Mutating a minibinder against an excisionase family protein

The target was an excisionase family DNA binding protein from Demequina.

Target sequence: MLQQTQPATLPASLSIAEVASPACLNCSEDSVRRMIARGDLPAYRVGPRMIRIKRRDLERIMRPVTRIDLASASGGRDV

Starting binder sequence: SNRLTLNATVIEKDDGWVMTIIANVEREGPAEDAEVHLEIRTNGEVVIRETITLEEAINLLEDMLKEYPDAKGIEGLKELIEKLKELAQ

The two are predicted to dock like this:
Amino acid sequence: MLQQTQPATLPASLSIAEVASPACLNCSEDSVRRMIARGDLPAYRVGPRMIRIKRRDLERIMRPVTRIDLASASGGRDV
Amino acid sequence: SNRLTLNATVIEKDDGWVMTIIANVEREGPAEDAEVHLEIRTNGEVVIRETITLEEAINLLEDMLKEYPDAKGIEGLKELIEKLKELAQ
Repeated sequence: MLQQTQPATLPASLSIAEVASPACLNCSEDSVRRMIARGDLPAYRVGPRMIRIKRRDLERIMRPVTRIDLASASGGRDV
Repeated sequence: SNRLTLNATVIEKDDGWVMTIIANVEREGPAEDAEVHLEIRTNGEVVIRETITLEEAINLLEDMLKEYPDAKGIEGLKELIEKLKELAQ
């Protein structure tokens, strides 16, 4: 029943490349851009070209067991 | 003292983007435990206001240097980063 939460070393503000990296979502940068465009991942801008993601917002999308199941399931965690 | 306030203003291309950085560093022990209260504004609007580590602040601001190498005031940002690196030693 060990739960490996988010890595303690993630920075508070991340680039798209860092979010896409194996330490985070392990996906393409284009996938991250699509998530931002859909509104699934909030992002903010520092000037005209620098897009950043807050760790807390990334952690929200890295946490769920399923996409819509927010419960620590009734009857516990499945073991 | 164990507190230091650093600031820089960076202006990118045709005065369209004014970015201000304020970093308040509080340190009582080793550098890795220092707190940087970082505020960045873009055209007056706060885009980040967080308490982060020296390493996190340096990395974020170095990314700004990479994105805006020809911005007006970029030398001030370079100096701010050098000061943070000195504190991280």

All structures and binding outcomes described here are computational predictions, and none was measured in an experiment.

Round 1. The mutation Ile48Phe altered a residue on the binder's fourth strand that rested against target Tyr44. The predicted effect was positive, and the variant became the running best. Phe48 kept the Tyr44 contact and also reached target Lys54, while binder Trp17, Ile40 and Glu67 gained contacts with target Arg45, Val46 and Arg49, respectively. The broad ring probably covered the tyrosine and the hydrocarbon part of the lysine better than isoleucine could.

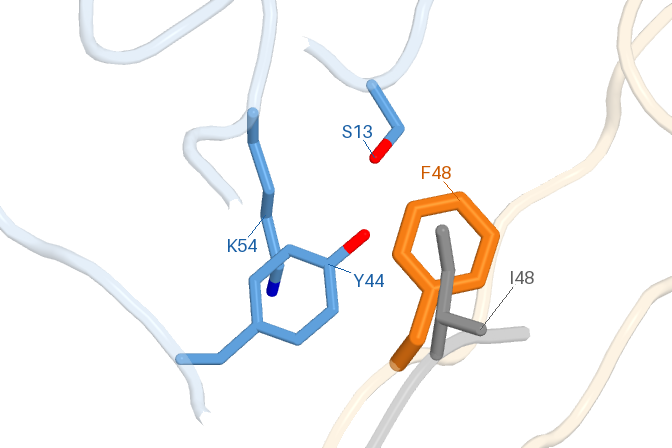
Ile48Phe beside target Ser13, Tyr44 and Lys54, with the old side chain in gray, the new one in orange and target residues in blue. These views use one predicted model apiece and draw its polar contacts as dashes; the text follows the consensus of the predictions, so the two can differ.

Round 2. Asp63Ala and Tyr68His were introduced together. Asp63, in the binder's first helix, formed a salt bridge with target Arg52. Tyr68, in a loop, lay along target residues Val46 to Met50 and hydrogen-bonded to the backbone of Val46, Arg49 and Met50. The pair came out behind in the prediction and was discarded. Ala63 only grazed Met50 and Arg52, and His68 retained just the Met50 contact. Losing either the charge pair or the tyrosine's hydrogen bonds could have been costly, but the two effects could not be separated.

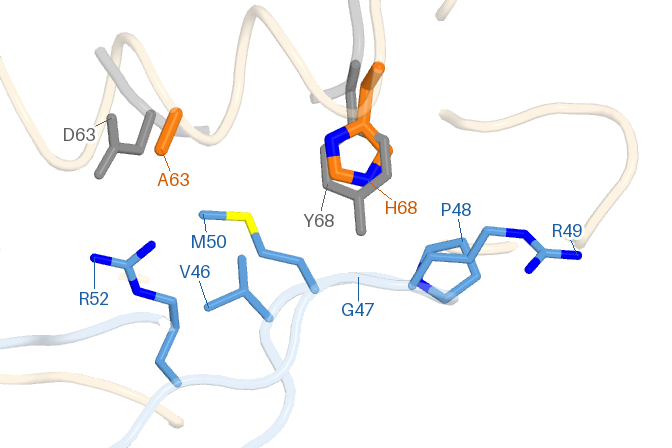
Tyr68His and Asp63Ala with target Val46, Gly47, Pro48, Arg49, Met50 and Arg52.

Round 3. Trp17Ile replaced a large ring on the binder's second strand that lay against target Arg45, Gly47 and Pro48. The mutation was predicted to be harmless but brought no gain, so tryptophan stayed. Ile17 touched only Pro48, which suggested that the tryptophan's wider reach added little in this design.

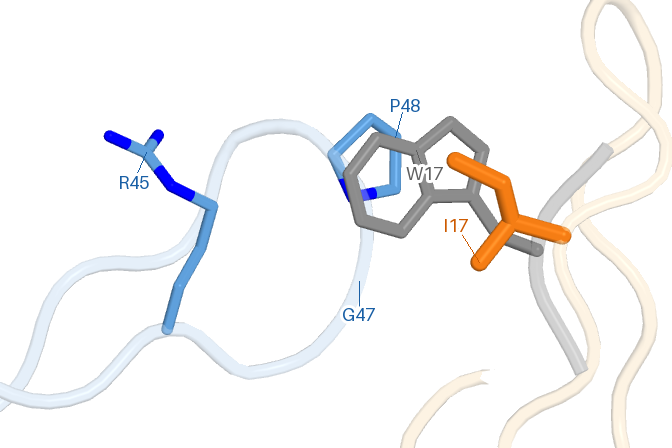
Trp17Ile with target Arg45, Gly47 and Pro48.

Round 4. Glu56Lys reversed a charge in the binder's first helix. The glutamate had touched target Ala12, hydrogen-bonded to its backbone and formed a salt bridge with target Arg55. The predicted effect was strongly negative, and the running best stood. The variant could not be placed on the target with confidence. Lysine cannot accept a hydrogen bond, and its positive charge would probably be repelled by Arg55.

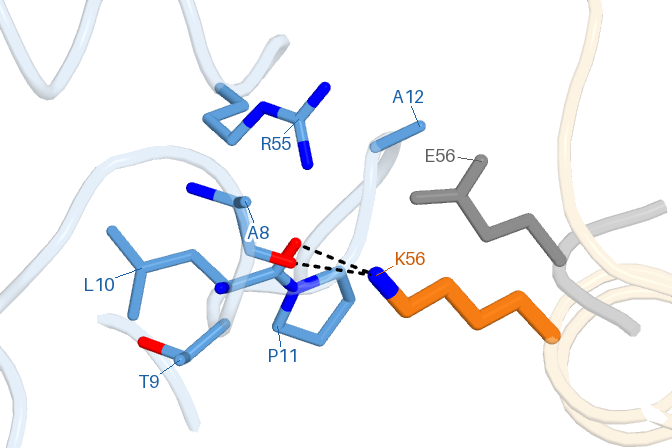
Glu56Lys with target Ala8, Thr9, Leu10, Pro11, Ala12 and Arg55.

Round 5. On the binder's first strand, Glu12Asn changed a residue that leaned on target Pro48 and paired with the charge of target Arg49. This was predicted to be harmful and was not kept. Asn12 hardly reached either partner, and binder Trp17 and Ile40 lost their contacts with target Arg45 and Val46. The shorter, neutral amide was apparently a poor substitute for a carboxylate beside the arginine.

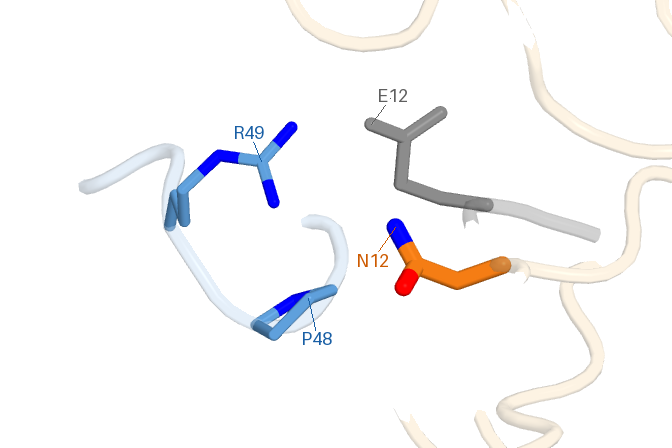
Glu12Asn with target Pro48 and Arg49.

Round 6. Ile52Arg put a long, charged side chain on the binder's fourth strand, where isoleucine had sat against target Ala12. The variant came out far behind in the prediction and was dropped. No reliable binding arrangement emerged, so its contacts were unknown. A plausible explanation is that a small nonpolar contact offered neither room for arginine nor compensation for its charge.

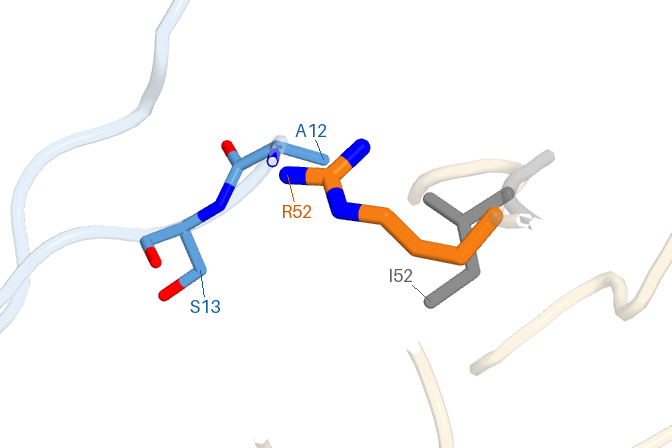
Ile52Arg with target Ala12 and Ser13, the variant laid onto the earlier design's pose.

Round 7. Trp17Tyr and Ala23Val were made together on the binder's second strand. Trp17 touched target Arg45, Gly47 and Pro48, whereas Ala23 had no consistent contact with the target. The combination was predicted to be helpful, and both mutations entered the running best. Tyr17 covered Gly47 and Pro48 but not Arg45, Val23 still had no consistent partner, and binder Glu67 stopped packing against target Arg49. These contacts did not explain the gain. Tyrosine may have fitted the target loop more neatly, or valine, which favors strands, may have steadied the binder, but neither was tested alone.

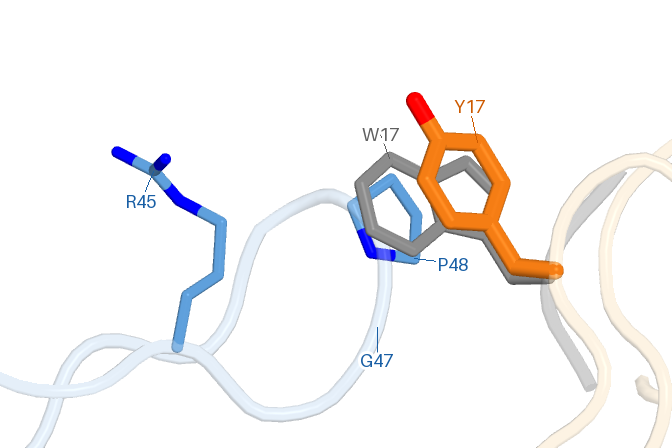
Trp17Tyr with target Arg45, Gly47 and Pro48.

Round 8. Glu56Trp placed a bulky aromatic group where the binder's glutamate engaged the backbone of target Ala12 and the charge of target Arg55. The mutation was predicted to be very harmful, and glutamate was retained. The modelled complex had no dependable arrangement. Tryptophan could not supply the salt bridge, and its size may have added crowding.

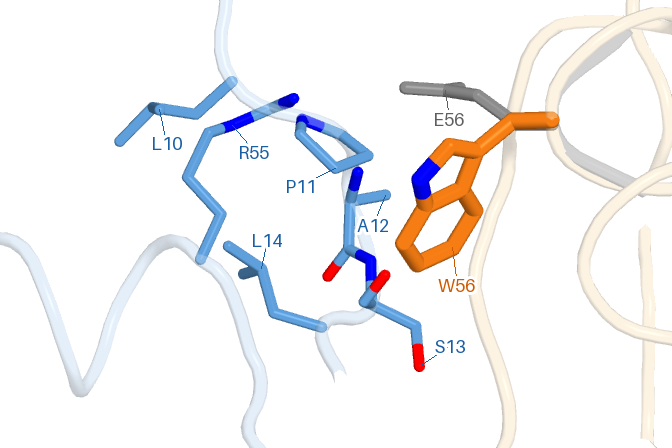
Glu56Trp with target Leu10, Pro11, Ala12, Ser13, Leu14 and Arg55, the variant laid onto the earlier design's pose.

Round 9. Glu56Ile exchanged the same glutamate, the partner of target Ala12 and Arg55, for a compact hydrophobic residue. It fell far behind the running best in the prediction and was set aside. Ile56 rested on target Pro11 but made neither the hydrogen bond nor the salt bridge. Together with the lysine and tryptophan results, this suggested that the carboxylate mattered more than simply filling the space.

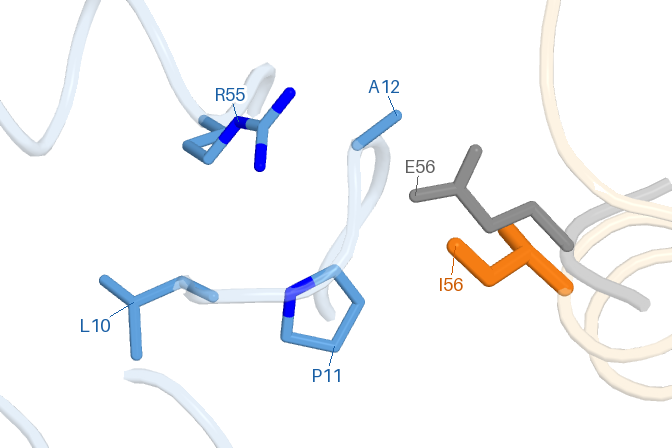
Glu56Ile with target Leu10, Pro11, Ala12 and Arg55.

Round 10. Tyr17Leu removed the binder ring that covered target Gly47 and Pro48. The predicted effect was sharply negative, so tyrosine remained. The variant's position on the target was too uncertain to assign contacts. A flat ring may suit the glycine and proline surface, but isoleucine had been tolerated here in round 3, so loss of aromaticity was not a sufficient explanation. Side-chain shape, or the presence of Val23, may also have mattered.

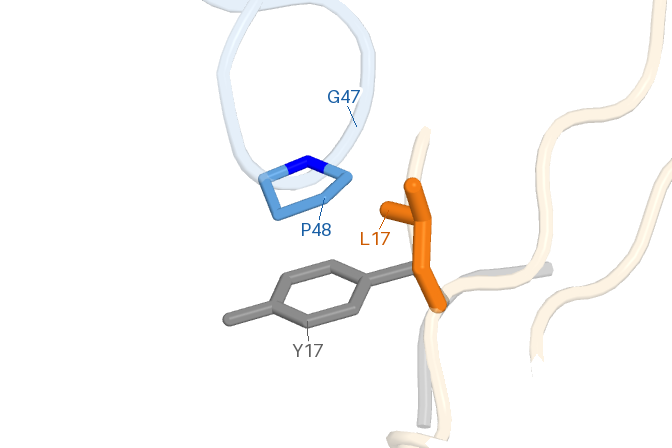
Tyr17Leu with target Gly47 and Pro48, the variant laid onto the earlier design's pose.

Round 11. Tyr68Trp enlarged the binder loop residue that lay along target Gly47 to Met50 and hydrogen-bonded to the backbone of target Val46, Arg49 and Met50. Predicted to be severely harmful, it was not carried forward. No convincing placement of the binder was found. Tryptophan, like the histidine of round 2, is aromatic but lacks a hydroxyl, so the site probably depended on tyrosine's particular reach and hydrogen bonding.

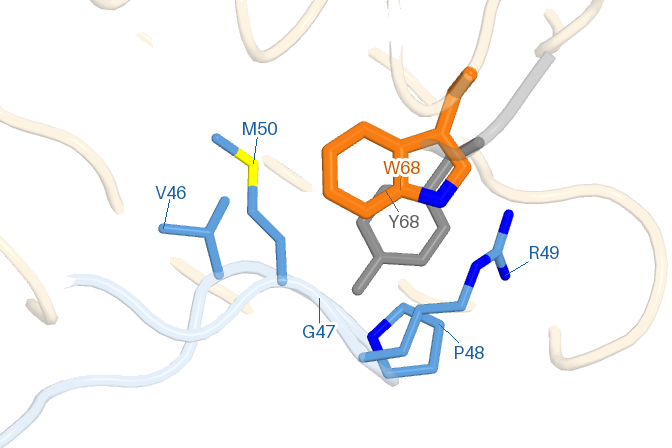
Tyr68Trp with target Val46, Gly47, Pro48, Arg49 and Met50.

Round 12. Lys13Phe changed a binder loop residue that had no lasting contact with the target. The variant came out behind in the prediction, leaving the running best unchanged. Phe13 did settle against target Gly47 and Pro48. However, binder Glu12 lost both its Pro48 contact and its salt bridge to target Arg49, and binder Met19 lost Gly47. The new ring seemed to displace interactions worth more than those it added.

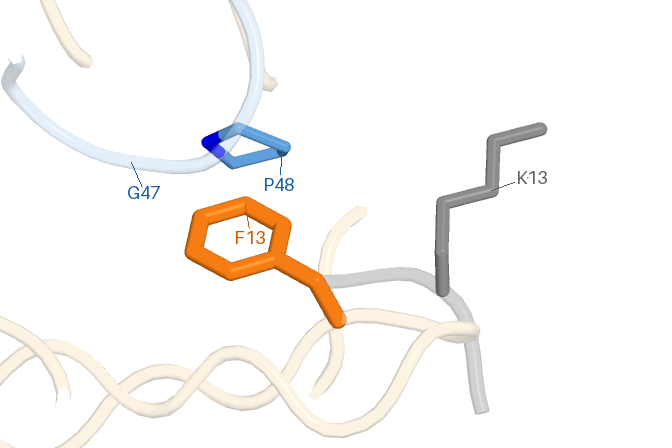
Lys13Phe with target Gly47 and Pro48, the old binder laid onto the new pose.

Round 13. Val47Ser introduced a hydroxyl on the binder's fourth strand, where valine had pressed against target Tyr44. The predicted effect was negative, and valine was kept. Ser47 gave up Tyr44 for a hydrogen bond to the backbone of target Arg45. Binder Phe48 gained contacts with target Arg52 and Lys54, but binder Glu56 lost its salt bridge, binder Leu60 left target Ser13 and Arg52, and binder Lys13 came near the like charge of target Arg49. Removing the nonpolar contact probably let the binder shift, at a cost the new bond did not repay.

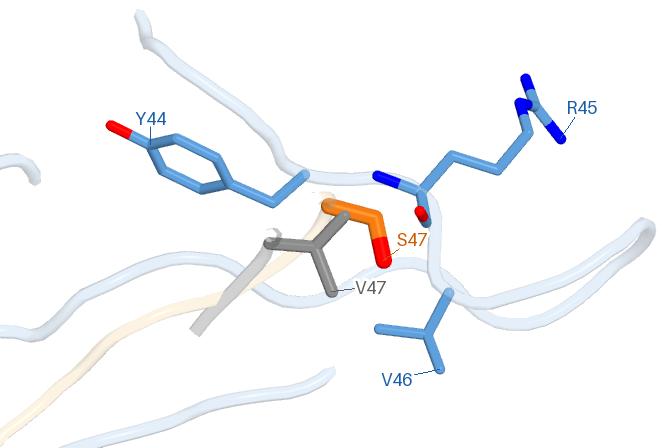
Val47Ser with target Tyr44, Arg45 and Val46.

Round 14. Glu12Met and Phe48Val were combined. Binder Glu12 touched target Pro48 and formed a salt bridge with Arg49, while binder Phe48 lay against target Ser13 and Tyr44 in the running best. The double mutant came out far behind in the prediction, and neither change was adopted. Met12 had no stable contact, and Val48 kept only Tyr44. Binder Asp14 took over the pairing with Arg49, but binder Glu50 lost a salt bridge to target Arg56, and binder Leu60 lost Ser13. Rounds 1 and 5 suggested that both mutations could have contributed, although their shares were unknown.

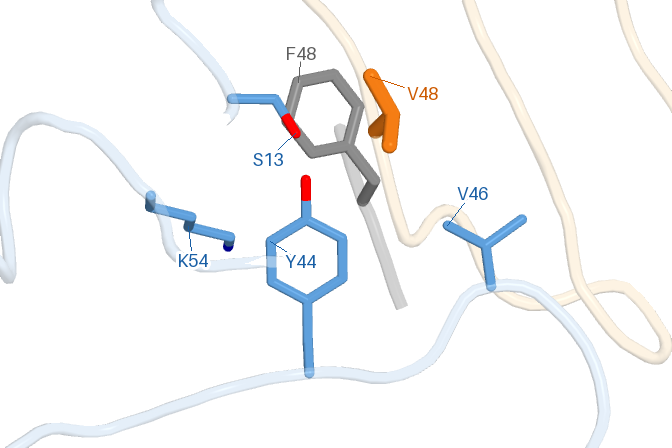
Phe48Val with target Ser13, Tyr44, Val46 and Lys54.

Round 15. Glu56Asp shortened by one methylene group the binder side chain that bonded to the backbone of target Ala12 and paired with target Arg55. The variant came out ahead in the prediction and became the running best. Asp56 preserved both polar interactions and also fitted against target Pro11 and Ala12, while binder Phe48 traded target Ser13 for Lys54. Unlike lysine, tryptophan and isoleucine, aspartate kept the carboxylate, and its shorter reach probably allowed a closer fit.

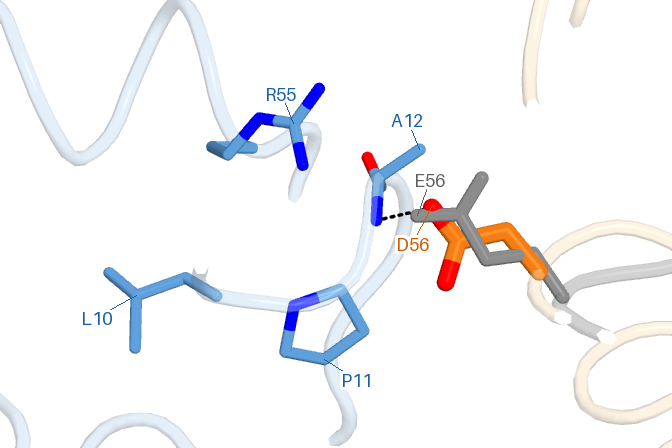
Glu56Asp with target Leu10, Pro11, Ala12 and Arg55.

Round 16. Tyr17Met was paired with Met64Ile. Binder Tyr17 covered target Gly47 and Pro48, and Met64, in the binder's first helix, touched target Val46 and Met50. The pair was predicted to be very harmful and was rejected. Both new residues kept their predecessors' partners, and binder Tyr68 gained packing against Val46, but binder Glu12 lost target Pro48 and Arg49, and binder Met19 lost Gly47. The damage may therefore have been indirect, and it could not be assigned to either mutation.

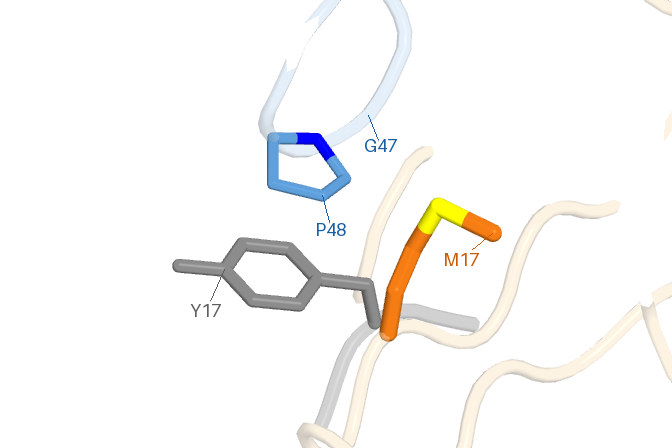
Tyr17Met with target Gly47 and Pro48.

The best design overall was the one from round 15, carrying Trp17Tyr, Ala23Val, Ile48Phe and Glu56Asp. It came out far ahead of the starting binder in the prediction, with a confidently modelled interface.

Final binder sequence: SNRLTLNATVIEKDDGYVMTIIVNVEREGPAEDAEVHLEIRTNGEVVFRETITLEDAINLLEDMLKEYPDAKGIEGLKELIEKLKELAQ

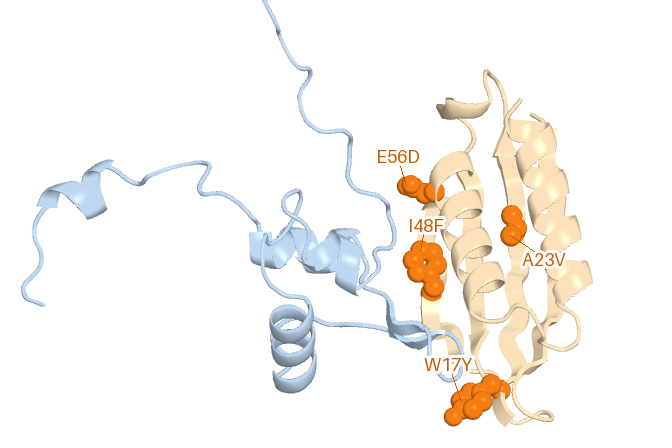
The whole final complex, with the target in pale blue, the binder in pale orange and the side chains that differ from the start as orange spheres.

Against this target, the predictions favored acidic residues facing its arginines. The clearest case was binder position 56, where aspartate did best at engaging target Arg55 and the Ala12 backbone. Binder Glu12 was favored opposite target Arg49. Binder Asp63 paired with target Arg52, and binder Glu50 with target Lys54 and Arg56, although neither was tested on its own.

Around the target's Val46 to Met50 segment, the predictions favored tyrosine at binder position 68, hydrogen-bonded to the backbone, and a ring at position 17 over Gly47 and Pro48, with isoleucine tolerated there in an earlier design. Binder Met19, Ile40 and Met64 supplied nonpolar cover nearby. Binder Val47 and Phe48 suited target Tyr44, and binder Ile52 suited target Ala12.

The predictions argued against removing the negative charge at binder positions 12 or 56, replacing Tyr68 with another ring, placing leucine at 17, or putting serine at 47 or arginine at 52. They also disfavored added contacts, such as those of Phe13, that came at the expense of an existing salt bridge.